# Designing an antibody against phosphoribosyl-AMP cyclohydrolase

The target is phosphoribosyl-AMP cyclohydrolase, a bacterial enzyme of histidine biosynthesis. The site combines a helix, neighboring loops and strands, and the start of the chain.

Target sequence: MRPDFERNGGLIRVIAQDAVTYEVLMDAFMSEEAFDETMRTGRVVYYSRSRMRIWRKGEESGHVQLVRSIRINCNRDALLILVEQVGLAACHDGYRSCYYREITDDGWKVISERVFDPQVVYGKKGT

Starting antibody heavy and light variable domains: VH: QVQLQQPGTELVKPGASVKLSCKASGYTSTFYADHWVKQRPGQGLEWIGHIIDAVDLINYNEKFKRMATLTVDKSSSTAYMQLSSLTSEDSAVYYCARGLLTEGGAMQYWGQGTSVTVSS VL: EIQMTQTTSSLSASLGDRVTISCRASQDVSKLLNWYQQKPDGTVKLLIYYASRLYSGVPSRFSGSGSGTDYSLTISNLEQEDIATYFCQQNDSKVWTFGGGTKLEIK

A model of the two together, with the target as the first chain:
């Protein structure tokens, strides 16, 4: 059985969750190629919609996501991947989780601490 | 915990085919890759390919693509590799190995190998 | 395909020594590099995965390091049972490749 990549135009959604703490770390997309590489390597590989190409998470920073378990939703168009997040942060903004803002009466508030400075780690990659 | 059992030897004539078996027992994982590796006498290890049956994925080393065919029989827990049109250069030990995704896809369980001898 | 080079094909050391075996990839393999031990009887075992992760049940005297194209396996406090050939192997590409092996002998 394979994920249903046709349902959403060649991509499936992936939620990465910490295998130990169960914290939801991030969500992103996989192409069929990215899925196959994930299955071959045990390292989570995404598809970047903004760059229109394979995204090997942690390739530069070393903050890779090592697979511990893979679950598929009932429609076969999304994966929940339990991961070992190597390094401190899953988020490009320097937070452990990309879900670091919470809605309040005063708007969105940052609810976690930054664990690294993105300008130091990713500063030359924006152009 | 997983044990992979392979026949010890196979004698084959030039030009013939052989189907090598790899029977798994012990811990059963619902997600794994079965790999095949060649080692000629006195030489190193050479990856032939793998099958990840759960997701219908097979990858071959291009060097072996025209002679090797990987299959799995889930009912008997047995992986197979068929080698066709054998020559004396195909005389080697052929290992099966199993990798779980949790160890970075690395080949953590190995069979003892089947020694294939191609001669008249 | 990615070529894996172990320039030392044979190595002799004394019991108790620290031994380092090198492996070079023809391109960056993003730490998708594994180490295997093959005993003289042909038995193969995984030692290290993802460049530096110790596989369950492997003695702690084994360690791996490296990144990019340059990787190494270190055996501290060498024991008689460590007589074997050691192979590095990359799984970054579709086609997996092994290094040529380094045979370790004890003086």
């Amino acid at each position: 059985m394979r994920p249903d990549f046709e349902r959403n135009g060649g991509l499936i959604r992936v939620i990465a969750q910490d295998a130990v703490t169960y914290e939801v770390l991030m969500d992103a997309f996989m192409s069929e190629e990215a899925f196959d590489e994930t299955m071959r390597t045990g390292r989570v590989v995404y598809y970047s919609r903004s760059r229109m190409r394979i995204w090997r998470k942690g390739e530069e920073s070393g903050h890779v996501q090592l697979v511990r378990s893979i679950r598929i939703n009932c429609n076969r168009d999304a994966l929940l991947i339990l991961v070992e997040q190597v390094g401190l942060a899953a988020c490009h903004d320097g937070y452990r989780s990309c879900y670091y803002r919470e809605i309040t009466d005063d708007g969105w508030k940052v609810i976690s601490e930054r664990v690294f400075d993105p300008q130091v780690v990713y500063g030359k990659k924006g152009t | 915990q997983v044990q992979l059992q392979q026949p010890g030897t196979e004698l084959v004539k030039p030009g013939a085919s052989v189907k090598l078996s790899c029977k798994a027992s012990g811990y059963t994982s619902t997600f794994y890759a079965d790999h095949w590796v060649k080692q000629r006498p006195g030489q190193g290890l050479e990856w032939i390919g793998h099958i990840i049956d759960a997701v219908d994925l097979i990858n071959y080393n291009e060097k072996f693509k025209r002679m090797a065919t990987l299959t799995v029989d889930k009912s008997s827990s047995t992986a197979y590799m068929q080698l066709s049109s054998l020559t004396s250069e195909d005389s080697a030990v052929y290992y099966c190995a199993r990798g779980l995704l949790t160890e970075g896809g690395a080949m953590q369980y190995w069979g003892q190998g089947t020694s294939v001898t191609v001669s008249s | 395909e990615i070529q894996m080079t172990q320039t030392t094909s044979s190595l002799s050391a004394s019991l108790g020594d620290r031994v380092t075996i090198s492996c070079r990839a023809s391109q960056d393999v993003s730490k998708l590099l594994n180490w295997y031990q093959q005993k003289p009887d042909g038995t193969v075992k995984l030692l290290i995965y993802y460049a530096s992760r110790l596989y369950s049940g492997v003695p702690s005297r084994f360690s791996g390091s490296g990144s990019g194209t340059d990787y190494s396996l270190t055996i501290s406090n060498l024991e008689q049972e460590d007589i074997a050939t050691y192979f590095c192997q990359q799984n970054d590409s579709k086609v997996w490749t092994f290094g040529g092996g380094t045979k370790l002998e004890i003086k």

Numbering runs sequentially along each chain. Antibody residues are marked heavy or light, and unmarked residues are the target's. All structures and binding outcomes here are computed, not measured.

## Heavy G104L

What happens if heavy Gly104, in CDR-H3 and only grazing Thr41 and Gly42, becomes leucine?

Predicted binding is about the same, so the starting design stays. Leucine rests against Gly42 and Leu66, but heavy Thr102 loses its backbone hydrogen bond to Arg68 and light Tyr50 leaves Val64. Gains and losses may cancel.

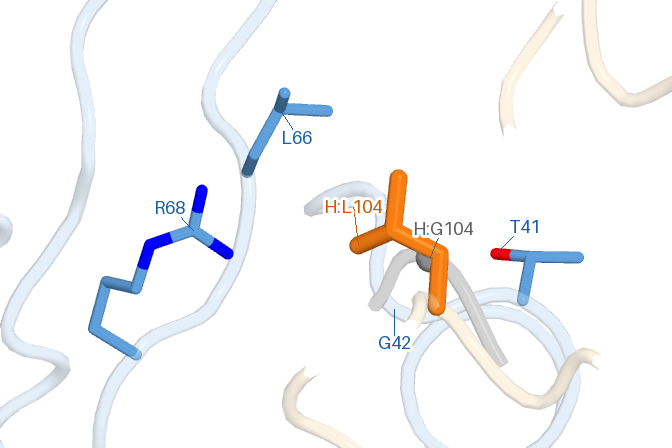
Heavy G104L near Thr41, Gly42, Leu66 and Arg68, with the old side chain gray, the new one orange and target residues blue. Only one of the repeated predictions is pictured each time, with dashes for its possible hydrogen bonds; some don't hold up in repeat predictions, and the text doesn't count them.

## Light S30P and N91D

Light Ser30 brushes Arg43 and Glu59, while light Asn91 brushes Arg40 and Thr41. How do proline and aspartate fare in their places?

The pair is predicted to bind worse and is dropped. Each new residue keeps only a faint contact, and light Leu32 comes off Thr41. Either a stiffer loop or a poorly accommodated charge could be responsible.

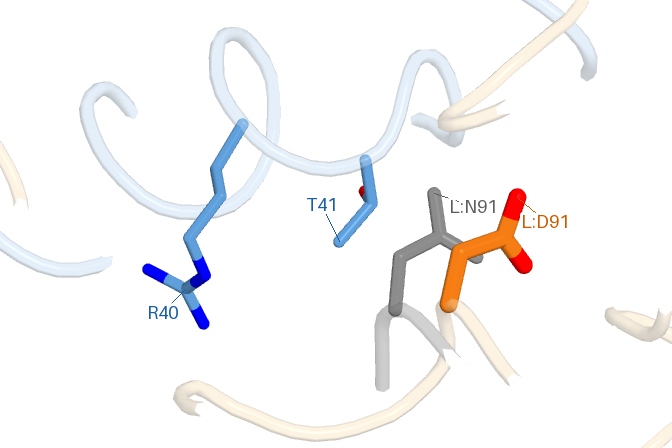
Light N91D beside Arg40 and Thr41.

## Heavy D56I

Does it matter if heavy Asp56, in slight contact with Met1 and Arg2, becomes isoleucine?

Hardly, in silico, and the swap is left behind. Isoleucine is just as loosely engaged, suggesting that this position contributes little here.

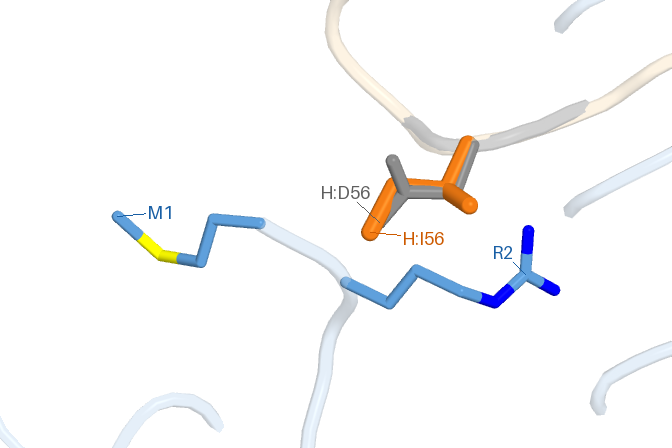
Heavy D56I beside Met1 and Arg2.

## Heavy V55H and light R53H

Heavy Val55 lies against Phe35, and its backbone hydrogen-bonds to Arg2. Light Arg53 forms a salt bridge with Glu84, close to the like-charged Arg68. What if both become histidine?

The design is predicted to bind far worse and is discarded. It has no reliable modeled placement, so new contacts cannot be read. A polar ring may fit badly beside Phe35, but this trial cannot separate the swaps.

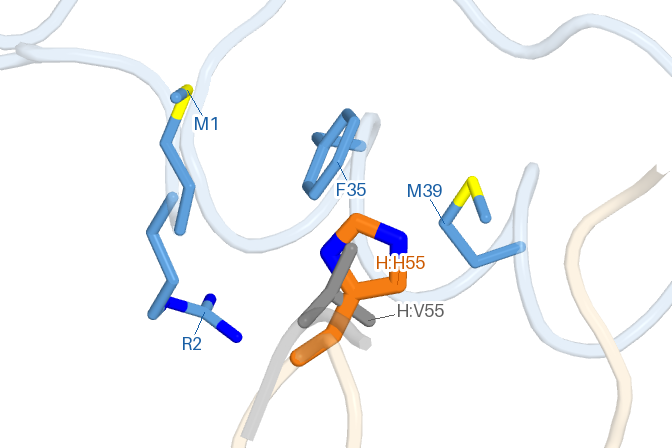
Heavy V55H with Met1, Arg2, Phe35 and Met39.

## Heavy G104L and Q108E

Heavy Gly104 skims Thr41 and Gly42, and heavy Gln108 has no lasting target contact. What do leucine and glutamate do together?

Computed binding holds level, and neither is kept. Leucine again meets Gly42 and Leu66, apparently at the cost of heavy Thr102's contacts with Arg68 and light Tyr50's with Val64. The glutamate stays unengaged.

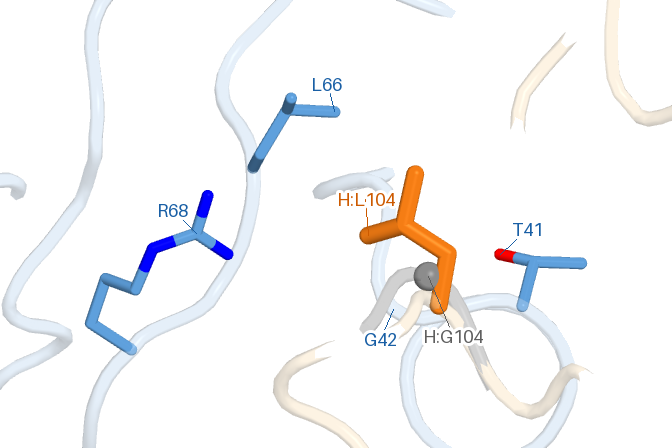
Heavy G104L with Thr41, Gly42, Leu66 and Arg68.

## Heavy I52T and L57G

In CDR-H2, heavy Ile52 leans on Met39 and heavy Leu57 on Asp36. What follows from shrinking them to threonine and glycine?

This version underperforms in silico and is set aside. Neither replacement holds a steady contact, and light Asp92 loses its salt bridge with Arg43, although light Trp96 now meets Arg40. Reduced coverage of the helix is a likely cause.

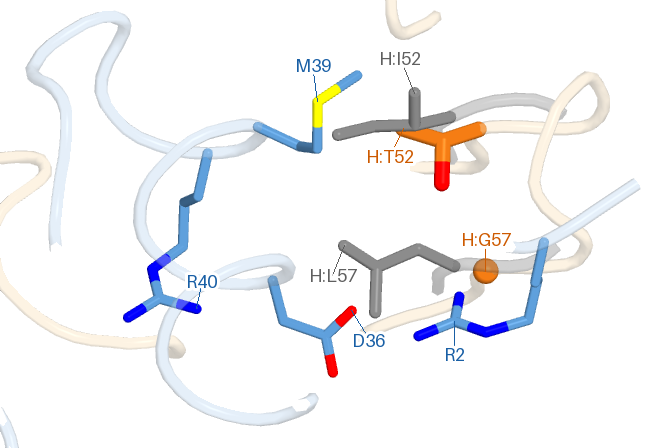
Heavy L57G and I52T with Arg2, Asp36, Met39 and Arg40.

## Light W96Y

Light Trp96, in CDR-L3, only just reaches Arg40. What does tyrosine do there?

It is predicted to bind better, making this the best design so far. Tyrosine hydrogen-bonds to the backbone of Arg40, near the end of the helix, where carbonyls often lack partners. A smaller ring with a polar group may suit that spot.

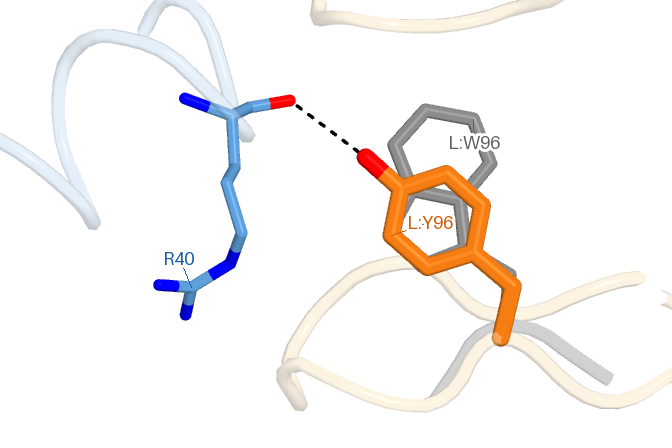
Light W96Y beside Arg40.

## Light K31Y

Light Lys31 makes no consistent target contact. Would tyrosine change the picture?

The predicted outcome barely moves, so lysine stays. Light Ser93 gains a backbone hydrogen bond to Arg40, but the ring merely brushes Glu59, probably too peripheral to matter.

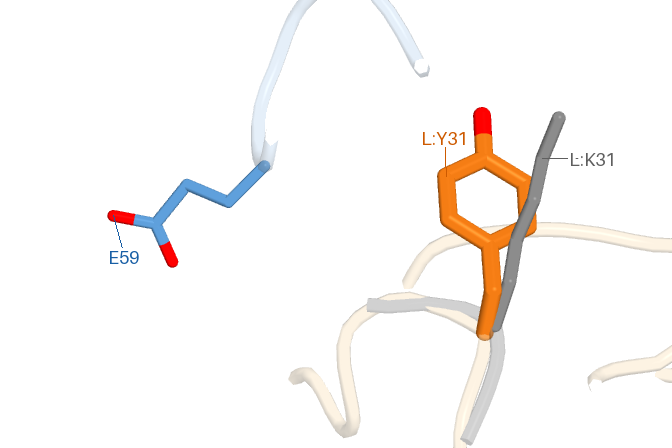
Light K31Y beside Glu59.

## Heavy L101Y

Heavy Leu101 nestles against Met39, Gly42 and Val67. How does tyrosine compare?

The two tie in silico, and leucine remains. Tyrosine contacts Val67 and Arg68 and hydrogen-bonds to the latter's backbone, while light Asn91, Asp92 and Ser93 gain backbone bonds to Arg40. Losing its own contacts with Met39 and Gly42, and heavy Thr102's packing against Arg68, may offset this.

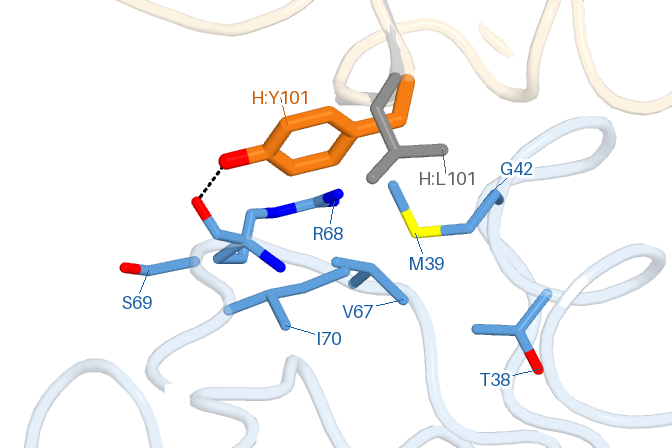
Heavy L101Y among Thr38, Met39, Gly42, Val67, Arg68, Ser69 and Ile70.

## Heavy H50F and light D92Y

Heavy His50 sits against Arg40. Light Asp92 forms a salt bridge with Arg43 but lies near the like-charged Glu37. What comes of phenylalanine and tyrosine, respectively?

Together they outperform the best design so far in silico, and both are carried forward. Phenylalanine keeps the Arg40 contact, while tyrosine hydrogen-bonds to Glu59 and, through its backbone, to Arg40. Light Ser30 gains hydrogen bonds to Arg43, and heavy Asp56 to the Met1 backbone. These bonds and relief of charge repulsion may help, though neither swap can be credited alone.

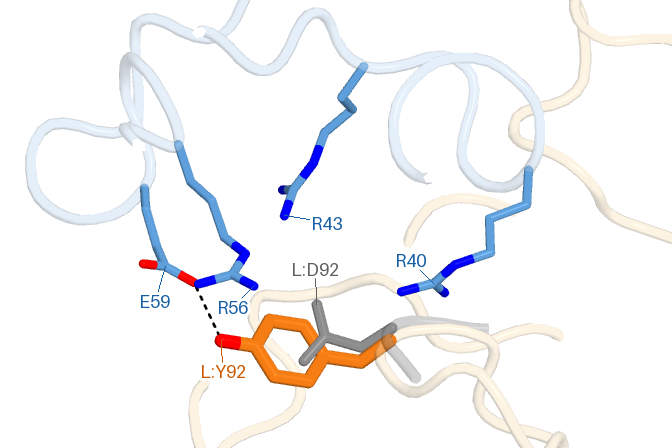
Light D92Y with Arg40, Arg43, Arg56 and Glu59.

## Heavy G105D

Heavy Gly105 skims Arg40 and Thr41. What would an aspartate bring?

Predicted binding is essentially unchanged, and glycine is retained. Aspartate touches Arg40 without forming a salt bridge, so its charge may go unused. Elsewhere, gains at Arg40 and Ile70 accompany losses at Met1 and Met39.

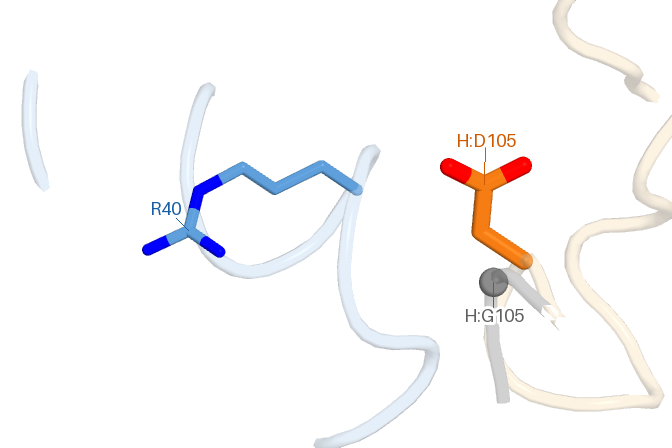
Heavy G105D beside Arg40.

## Light R53M

Light Arg53 pairs with Glu84 while sitting near Arg68. What if it becomes uncharged methionine?

The design performs about equally in silico, and arginine stays. Methionine finds no steady partner, while light Tyr92 reaches Arg56 and light Lys94 reaches Arg40. Attraction and repulsion may have been removed together. This tolerance hints that heavy V55H drove the earlier double-histidine result, though histidine at light 53 could behave differently.

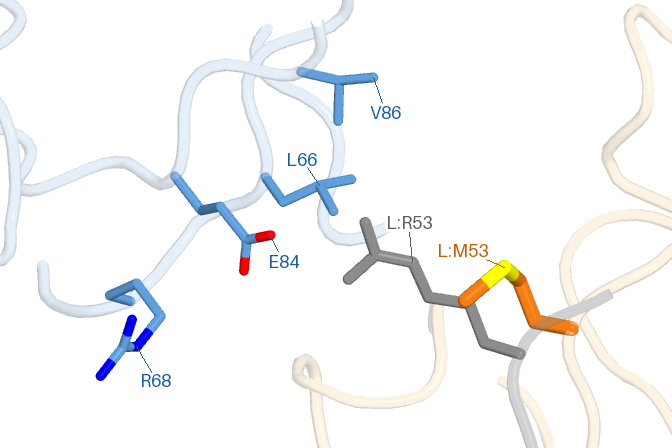
Light R53M with Leu66, Arg68, Glu84 and Val86.

## Light S30D and Y50F

Light Ser30 hydrogen-bonds to Arg43, and light Tyr50 lies against Arg43 and Leu66. Where do aspartate and phenylalanine lead?

They leave predicted binding much as it was and are not adopted. Phenylalanine preserves the ring's contacts. Aspartate forms a salt bridge with Arg43 but approaches the negative Glu59, which loses its bond to light Tyr92. The charge effects plausibly balance.

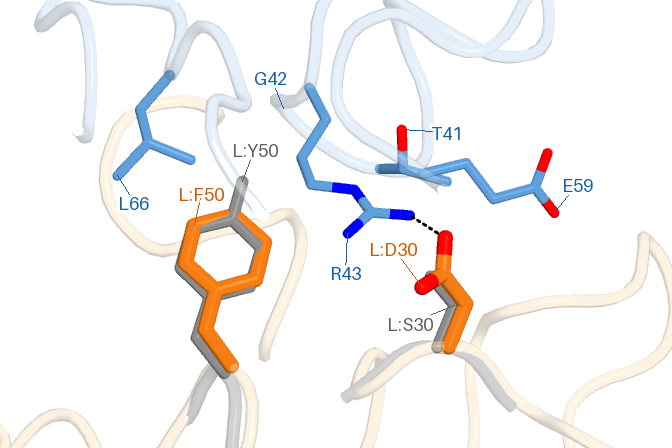
Light Y50F and S30D with Thr41, Gly42, Arg43, Glu59 and Leu66.

## Heavy G104L and light S30Y

Heavy Gly104 lightly touches Arg40, Thr41 and Gly42, while light Ser30 bonds to Arg43. How do leucine and tyrosine fare?

No clear predicted difference emerges, so both are passed over. Leucine meets Gly42 and Leu66. Tyrosine keeps the backbone bond to Arg43, rests on Glu59 and hydrogen-bonds to Glu60. Serine's side-chain bond and heavy Asp56's bond to Met1 disappear, perhaps offsetting the gains.

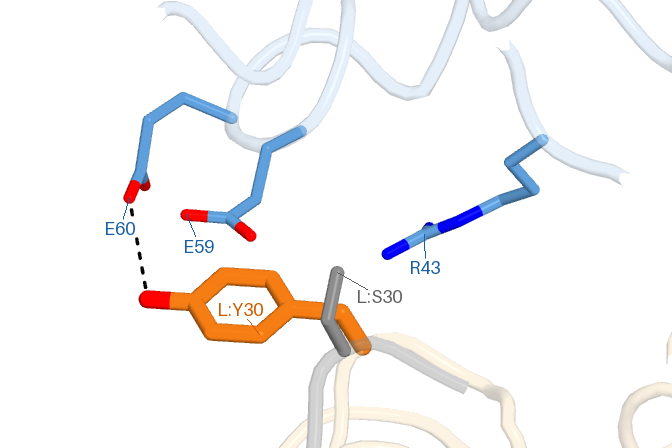
Light S30Y with Arg43, Glu59 and Glu60.

## Light Y96H

Light Tyr96 hydrogen-bonds to the Arg40 backbone. What happens with histidine?

It is predicted to bind about as well, and tyrosine stays. Histidine rests against Arg40 without that bond, and light Asn91's backbone bond to Arg40 also goes. Tyrosine's advantage over tryptophan may therefore owe more to ring size than to its hydrogen bond.

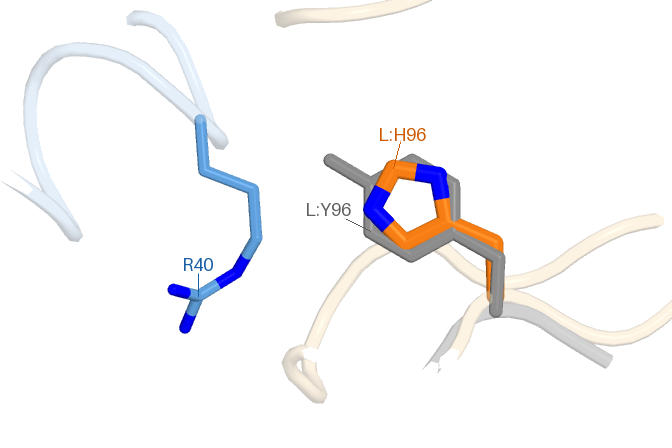
Light Y96H beside Arg40.

## Heavy G104Q

Heavy Gly104 still only grazes Arg40, Thr41 and Gly42. What about glutamine?

This design is predicted to bind better and is kept. Glutamine contacts Gly42 and Leu66, as leucine did, but also hydrogen-bonds to the Gly42 backbone. Heavy Leu101 reaches Ile70, and light Tyr96 settles against Arg40. Since designs with leucine never improved, the polar amide is the likely difference.

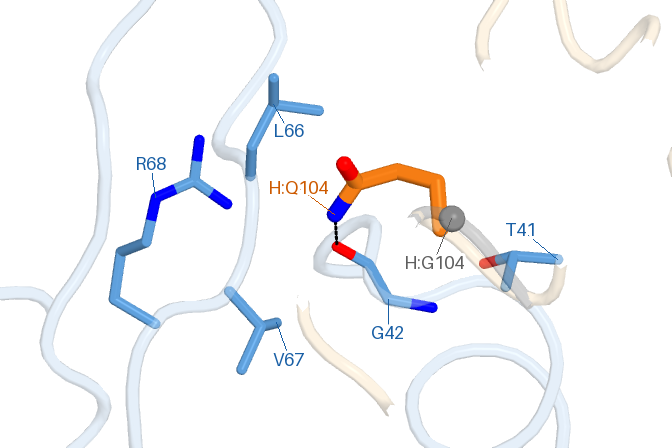
Heavy G104Q with Thr41, Gly42, Leu66, Val67 and Arg68.

## The resulting design

The best design overall carries heavy H50F and G104Q with light D92Y and W96Y. It is predicted to bind far better than the start, through a confidently modeled interface.

Final sequences: VH: QVQLQQPGTELVKPGASVKLSCKASGYTSTFYADHWVKQRPGQGLEWIGFIIDAVDLINYNEKFKRMATLTVDKSSSTAYMQLSSLTSEDSAVYYCARGLLTEQGAMQYWGQGTSVTVSS VL: EIQMTQTTSSLSASLGDRVTISCRASQDVSKLLNWYQQKPDGTVKLLIYYASRLYSGVPSRFSGSGSGTDYSLTISNLEQEDIATYFCQQNYSKVYTFGGGTKLEIK

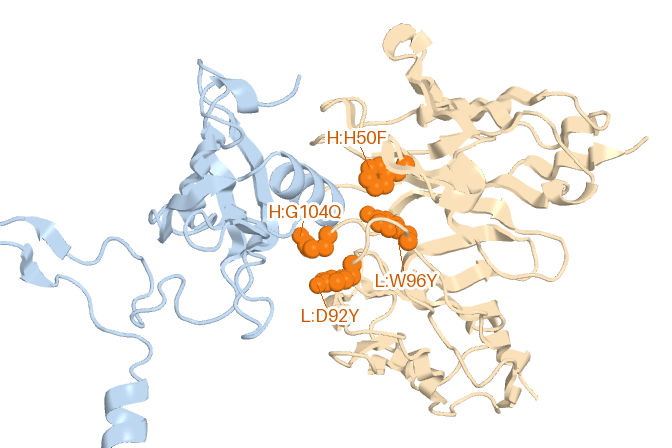
The final complex, with the target pale blue, the antibody pale orange and side chains that differ from the start as orange spheres.

## What this target wants

The predictions favor a binder that surrounds the helix end and following loop, from Met39 to Arg43. Arg40 is met by aromatic rings at heavy 50 and light 96, where tyrosine or histidine serves, and by the backbone of light 91 to 93. Heavy 104 favors glutamine, which can both fill space beside Leu66 and bond to the Gly42 backbone. Neutral hydrogen-bonding residues at light 30 and 92 suit the mixed charges around Arg43 and Glu59.

Nonpolar side chains at heavy 31, 52, 55 and 57 cover the helix, while leucine or tyrosine at heavy 101 reaches Val67 and a ring at light 50 covers Leu66.

The predictions argue against shrinking heavy 52 and 57 together, pairing light Pro30 with light Asp91, and especially placing histidine at both heavy 55 and light 53. Salt bridges flanked by like charges offer little predicted benefit, and neither does extra bulk at the rim.